Side-chain swaps in a minibinder against a flavin-dependent monooxygenase's reductase component

The target was the reductase component of 3-hydroxy-9,10-secoandrosta-1,3,5(10)-triene-9,17-dione monooxygenase from Actinomycetota, possibly a single domain of it.

Target sequence: MKVVEPQRFREVMSHFATGVTVVTASTADGPVGMTANAVCSLSLDPLLALVCFDNGSRTLRVVREERRFGINVLASGQQDLARLFASKTPEAEKFAGVQHTVHEGIPVIEGTIAWVGCELEQLIPGGDHTIGIGAVIAAEKATERDPLVWYRGEYR

Starting binder sequence: NNFMTIDEAIVEQYKILRDNEPVEGITKAAEIIEEFDDPDDQYELLRMLISLTQIVFNMRAARAENQ

This is the structural model for those sequences.
């Protein structure tokens, strides 16, 4: 009886496309944000989401202290926004041309297809990243656009 | 870890996620990442862990809908 070889399983899974998000948080000095595609649903009961942060991320430092963050799901055509929030551009410059609102202390980027607001539950080490588990306190569908997709190193 | 390949680690992460409650599962599966020294291997395991977590979540959600 044959079992699936681990290498074949990994190869198959490498074709799993992801959405693209910008994870946002507020400081007293204004909003911060980072592009993330290592985002998933973790649990329906309790209602939990999961985000991976680079350990050097300013957004992680803010989330650790403020304990609230938003997950803004990008729409098709928002790849320049994804590139901006993945860049080393200073935070004030990142948000200068980005329209957003604030919902219960969470920055929400306009024009995205959906957003989820979270209160941080737990931070778990994961190599040179930190896994953040958020309790979902808000979720809204914002537009009727198709999602921005990350597949095999490209925005689609 | 001396004999565990990346592929074997991914399978083990899946089993842990499948067999445990969500928070305990992610916590235990993430510990496997720390058994590797190469940062590229650690990152690959992290990316796969997130994909696997979503897959296990979807499987559980589908089963709940059918009951």

Every structure and binding outcome described here was predicted by computation, not measured.

Round 1 made the swaps p.Asp7Thr + p.Pro22Trp + p.Glu34Leu in the starting binder, the first parent. Asp7, in helix 1, lay against target Pro6 and Gln7 and formed a salt bridge with target Arg10. In helix 2, Pro22 rested on target Leu42 and Ser43, and Glu34 hydrogen-bonded to the backbone of target Gly127. The variant underperformed badly in silico and could not be placed reliably on the target. Lost polar contacts or the bulky tryptophan could have been responsible.

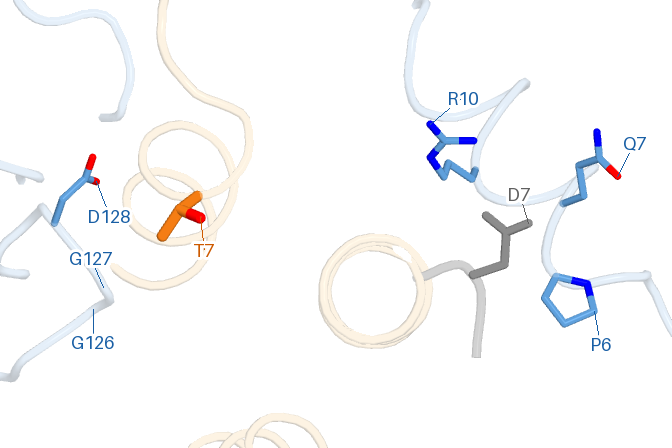
The p.Asp7Thr swap, overlaid on the parent's pose near target Pro6, Gln7 and Arg10, with the old side chain gray, the new one orange and target residues blue. Dashes in these pictures mark polar contacts in a single prediction; only those that persist from model to model count as bonds in the text.

Round 2 tried p.Leu49Asn in helix 3, where the leucine only grazed target Ile131. This fell far below the parent in silico, with no dependable binding mode. So marginal a contact hardly explains the loss; the leucine may instead have supported the binder's own core, where asparagine would fit poorly.

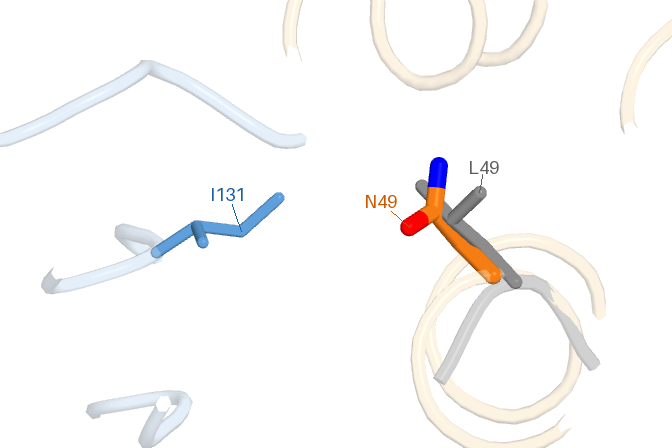
The p.Leu49Asn swap, overlaid on the parent's pose beside target Ile131.

In round 3 the swap was p.Thr27Val, at a helix 2 residue that brushed target Gln122 and Ile124. The variant outperformed the parent in silico and replaced it. Val27 packed against target Ile124, binder Ile26 gained target Ile124 and Ile133, and binder Val23 also reached Ile133, although binder Ile10 lost target Phe9. Exchanging a hydroxyl for a methyl probably let helix 2 settle onto these nonpolar strand residues.

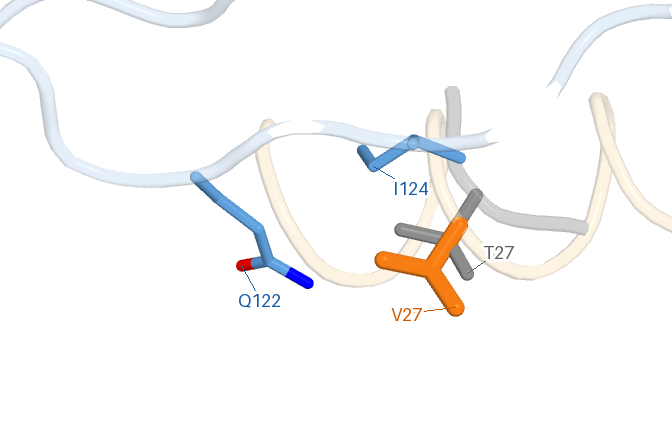
The p.Thr27Val swap with target Gln122 and Ile124.

Round 4 tested p.Ile10Leu in helix 1, where the isoleucine leaned on target Arg10. The variant was about level with the parent in silico and was not kept. Leucine made the same contact, suggesting that either isomer could cover the arginine's aliphatic stem.

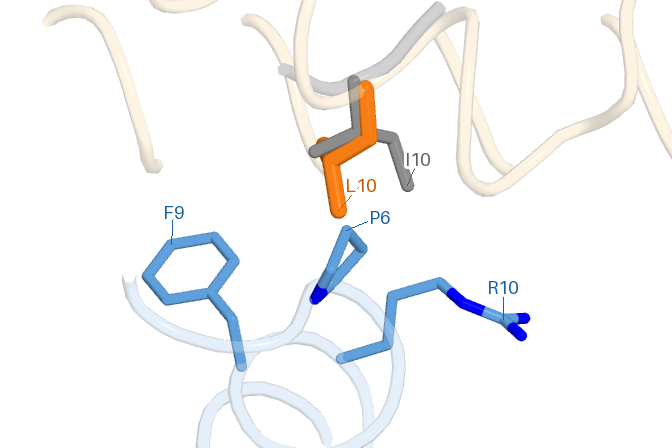
The p.Ile10Leu swap with target Pro6, Phe9 and Arg10.

Round 5 combined p.Val27Arg + p.Ile33Thr + p.Arg47Asn. Val27 sat on target Ile124 and Ile33 on target Gly126, while Arg47, in helix 3, lightly touched target Asn37 and Ala38. Together the swaps underperformed in silico. Arg27 hydrogen-bonded to target Gln122 but gave up the Ile124 packing, and Thr33 and Asn47 only skimmed target Gly126 and Ala38, respectively. Binder Ile50 lost target Cys52, while binder Ile10 regained target Phe9. The new hydrogen bond apparently did not repay the lost nonpolar contact, though no single swap could be blamed.

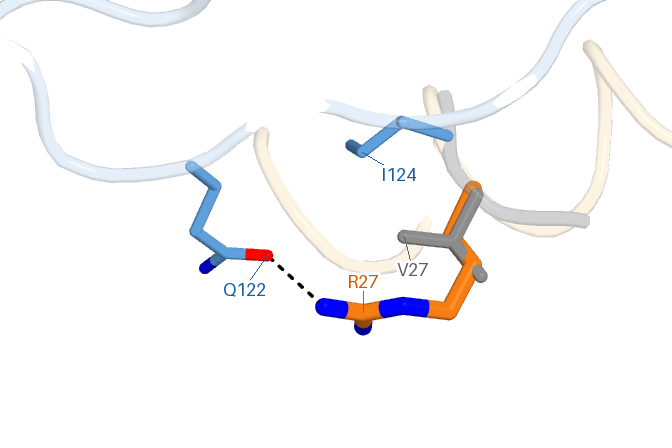
The p.Val27Arg swap with target Gln122 and Ile124.

Round 6 introduced p.Leu46Lys at a helix 3 residue nestled among target Cys52, His129 and Ile131. It underperformed severely in silico, and no trustworthy complex emerged. Lysine would probably have buried a charge in a largely nonpolar site that leucine had filled well.

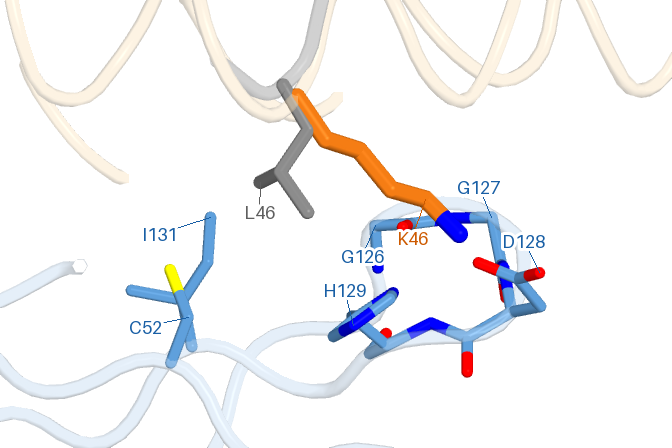
The p.Leu46Lys swap, overlaid on the parent's pose near target Cys52, His129 and Ile131.

For round 7 the swaps were p.Pro22His + p.Tyr43Met + p.Thr53Tyr. Pro22 contacted target Leu42 and Ser43, while in helix 3 Tyr43 lay on target His129 and Thr53 on target Cys40. The set fell far short of the parent in silico, leaving the binder's position uncertain. Larger rings at 22 and 53 may have crowded the target strand, or the Tyr43 ring may have been missed.

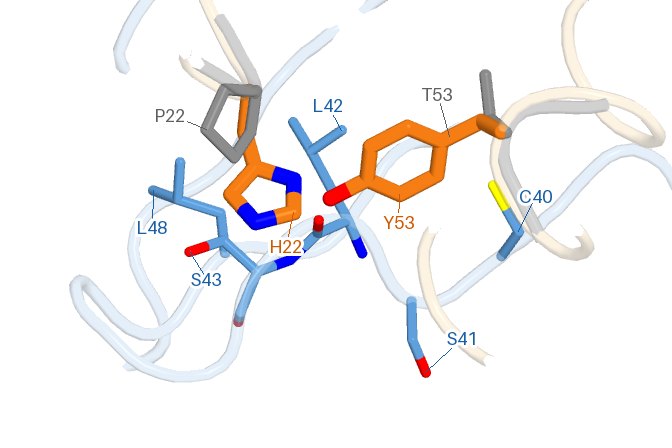
The p.Thr53Tyr and p.Pro22His swaps, overlaid on the parent's pose near target Cys40, Leu42 and Ser43.

Round 8 made p.Ala30Asp in helix 2, where the alanine just reached target Ile124, Pro125 and Ile131. The variant underperformed heavily in silico and had no convincing pose. Those nonpolar neighbors likely left a carboxylate little room and little access to water.

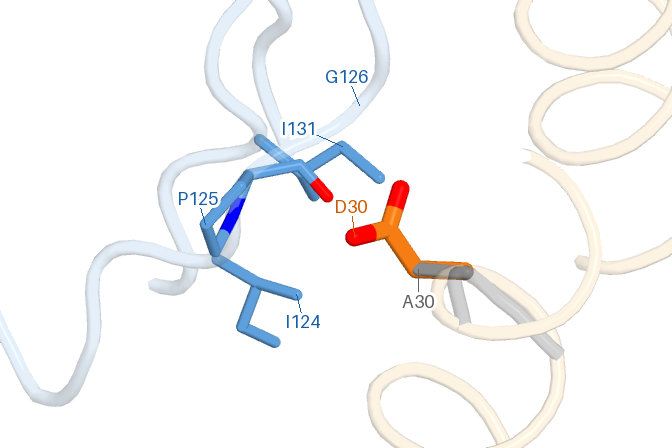
The p.Ala30Asp swap, overlaid on the parent's pose near target Ile124, Pro125 and Ile131.

Round 9 altered helix 3 with p.Met48His + p.Leu52Ile + p.Ile55Gln. Met48 touched target Phe9 and Met13, Leu52 touched the same Phe9, and Ile55 the same Met13. Again the variant underperformed by a wide margin in silico, with no reliable placement. Histidine and glutamine plausibly spoiled a hydrophobic contact with the target's N-terminal helix, although the changed branching at 52 could also have mattered.

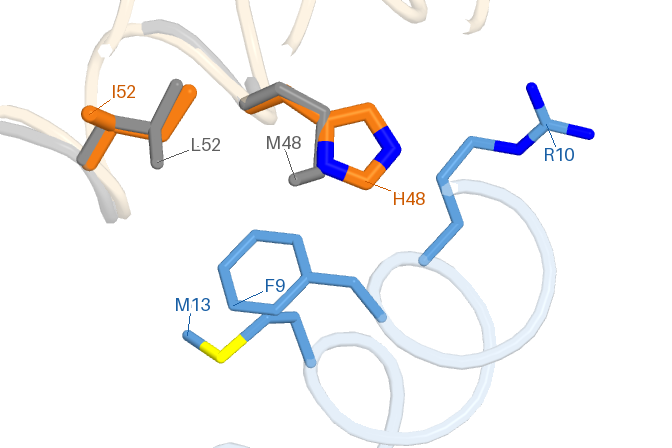
The p.Met48His and p.Leu52Ile swaps, overlaid on the parent's pose near target Phe9 and Met13.

Round 10 brought together p.Ile10Asn + p.Ile26Glu + p.Phe57Leu. Ile10 rested on target Arg10, and Ile26 spanned target Leu42, Leu50, Ile124, Ile131 and Ile133. Phe57, in helix 3, covered the target from Ser41 to Leu44. In silico the combination greatly underperformed the parent, and its pose was unresolved. Glutamate on so greasy a surface was a natural suspect, but the effects could not be separated.

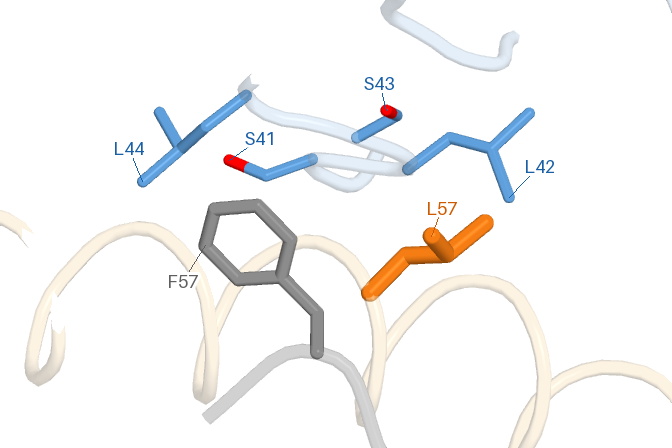
The p.Phe57Leu swap, overlaid on the parent's pose near target Ser41, Leu42, Ser43 and Leu44.

In round 11 the swaps were p.Ala30Ile + p.Tyr43Glu + p.Ile55Ser. Ala30 lay at the edge of target Ile124, Pro125 and Ile131, Tyr43 against target His129, and Ile55 against target Met13. This variant also underperformed drastically in silico, without a credible complex. Position 30 may have been too tight for isoleucine, and the other swaps stripped away nonpolar surface. Any of these could have contributed.

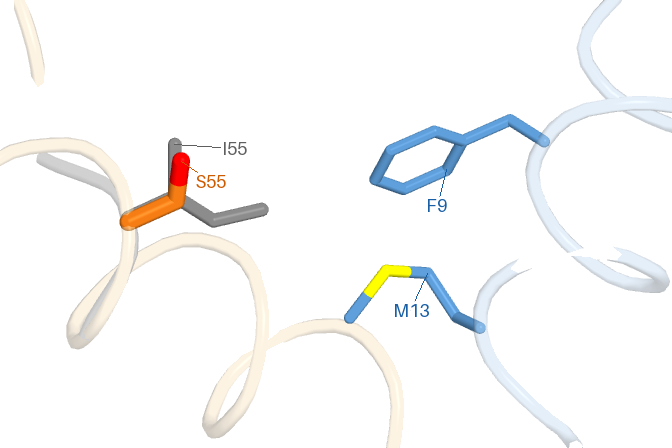
The p.Ile55Ser swap, overlaid on the parent's pose near target Phe9 and Met13.

Round 12 tried p.Glu34Gln, at the residue that hydrogen-bonded to the backbone of target Gly127. It roughly matched the parent in silico and was not carried forward. Gln34 lost the bond and only brushed target Pro125, Gly126 and Gly127, so that bond seemed to contribute little.

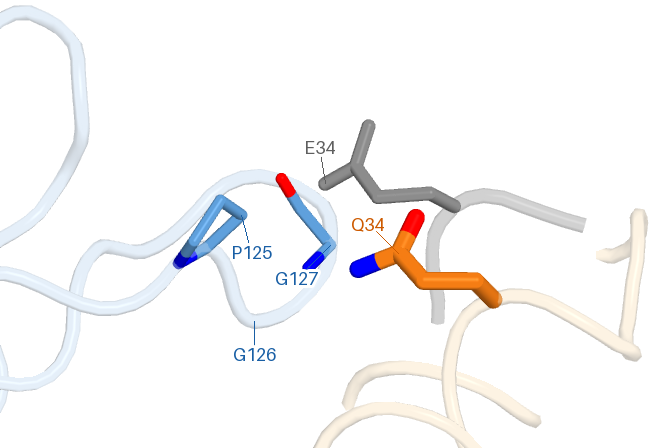
The p.Glu34Gln swap with target Pro125, Gly126 and Gly127.

Round 13 tested p.Phe57Leu alone, replacing the ring that lay across target Ser41, Leu42, Ser43 and Leu44. The variant underperformed sharply in silico. Leu57 held only target Leu42. Binder Pro22 also lost target Ser43 and binder Ile26 lost target Ile133, although binder Ile10 picked up target Phe9. The broad, flat ring evidently covered this stretch in a way leucine could not, and its removal may have accounted for much of the loss in round 10.

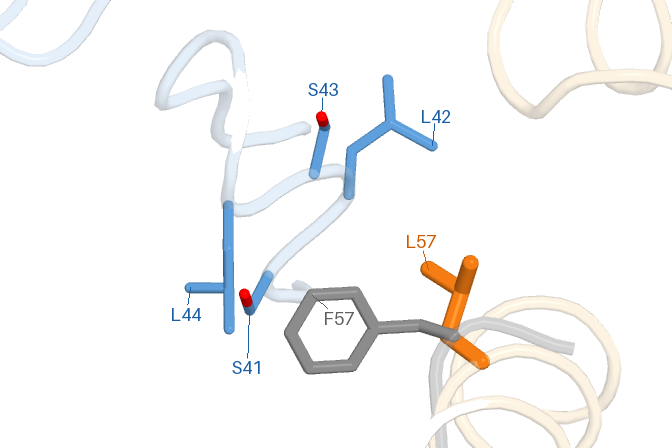
The p.Phe57Leu swap with target Ser41, Leu42, Ser43 and Leu44.

Round 14 made p.Ile50Val in helix 3, where the isoleucine pressed on target Cys40 and Cys52. The swap outperformed the parent in silico and was carried forward. Val50 packed on target Ala38 and Cys40, and binder Ile10 recovered target Phe9, while binder Glu44 lost its packing against target Arg10. Removing one carbon may have let the helix seat more comfortably while keeping the site nonpolar.

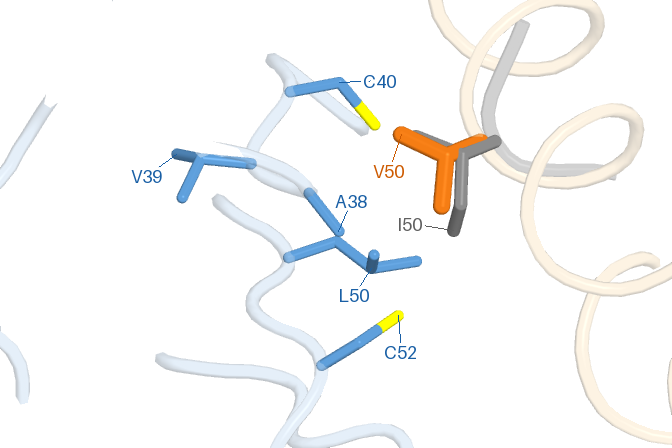
The p.Ile50Val swap with target Ala38, Cys40 and Cys52.

Round 15 tried p.Val27Ile, at the valine resting on target Ile124. In silico there was little to choose between variant and parent, and valine stayed. Ile27 kept the same partner, and binder Asp7 gained contact with target Gln7. A branched nonpolar side chain seemed sufficient here, with no benefit from the extra carbon.

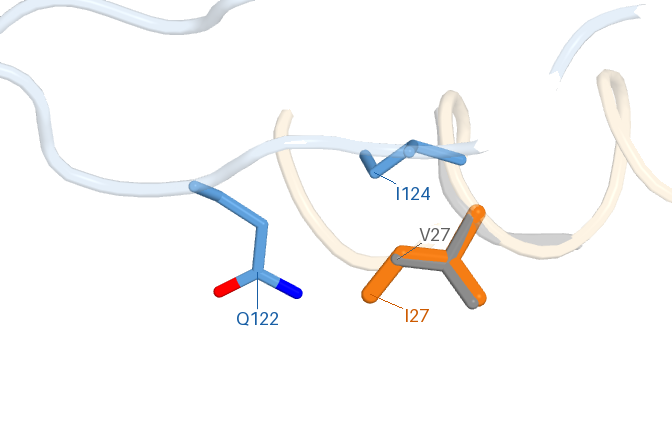
The p.Val27Ile swap with target Gln122 and Ile124.

In round 16, p.Ile33Ala shortened the helix 2 side chain that lay on target Gly126. The result underperformed the parent by a long way in silico. Ala33 made no lasting target contact, and binder Arg47 lost a hydrogen bond to target Asn37. New contacts from binder Asp7, Leu46 and Val50, to target Gln7, Gly126 and Leu50 respectively, did not compensate. Glycine has no side chain, so the binder probably had to supply the bulk to reach this loop, which would also fit the weak Thr33 contact in round 5.

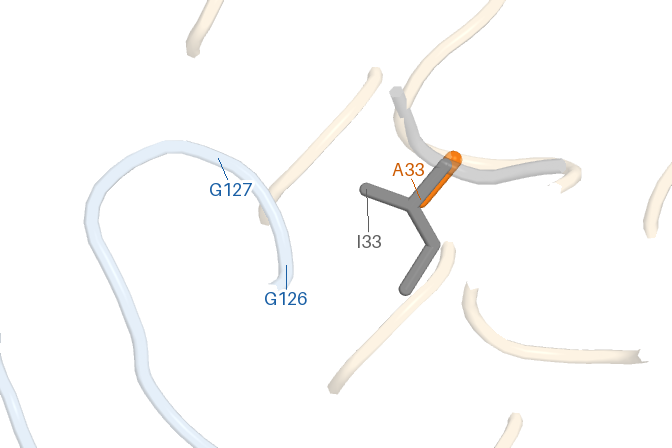
The p.Ile33Ala swap with target Gly126 and Gly127.

Round 17 combined p.Asp19Glu + p.Ile26Val + p.Ser51Glu. Asp19, in helix 1, had no stable target partner, Ile26 spread over target Leu42, Leu50, Ile124, Ile131 and Ile133, and Ser51, in helix 3, grazed target Met13 and Phe16. The trio outperformed the parent in silico and was kept. Glu19 still had no steady contact, Val26 retained only target Leu50 and Ile131, and Glu51 packed on target Phe16. Glutamate's longer stem may have helped cover that ring, and valine may have eased the fit, but no swap could be credited individually.

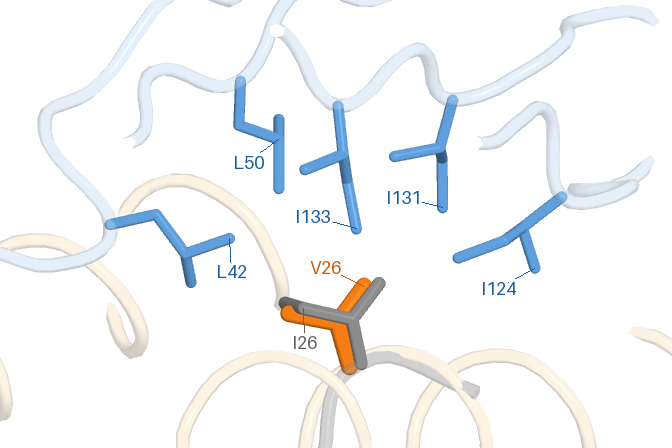
The p.Ile26Val swap with target Leu42, Leu50, Ile124, Ile131 and Ile133.

That variant was the best overall, carrying p.Asp19Glu + p.Ile26Val + p.Thr27Val + p.Ile50Val + p.Ser51Glu. It far outperformed the starting binder in silico, and its interface was predicted with confidence.

Final binder sequence: NNFMTIDEAIVEQYKILRENEPVEGVVKAAEIIEEFDDPDDQYELLRMLVELTQIVFNMRAARAENQ

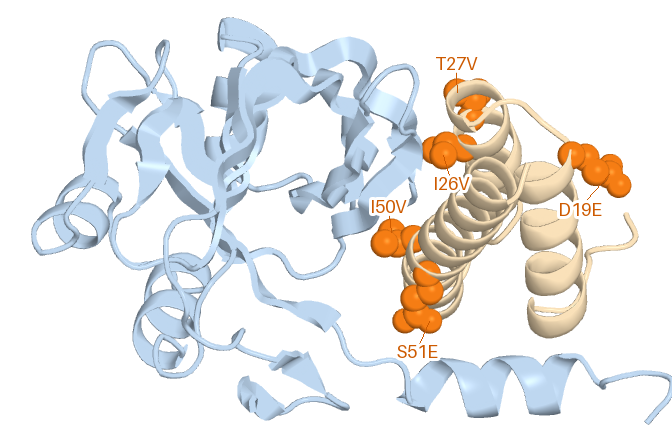
The whole final complex, with the target pale blue, the binder pale orange and side chains that differ from the start as orange spheres.

The predictions favored compact nonpolar side chains against the target's strands: valine or isoleucine at binder position 27 for target Ile124, and valine at 50 for target Ala38 and Cys40. They also favored keeping binder Leu46 against target Cys52, His129 and Ile131, the bulk of Ile33 over target Gly126, and the Phe57 ring across target Ser41 to Leu44. Less certainly, since these positions changed only in combination, they favored an aliphatic residue at binder 26, Glu51 against target Phe16, and hydrophobic residues at binder 48, 52 and 55 facing target Phe9 and Met13.

The best model retained salt bridges from binder Asp7 and Glu44 to target Arg10 and a hydrogen bond from binder Gln54 to the backbone of target Ser41, though none was tested alone. Binder position 10 tolerated leucine, and 34 tolerated glutamine. The predictions argued against charge at binder 30 or 46, asparagine at 49, and trimming 33 or 57, and they showed that even a residue with little target contact could be costly to replace.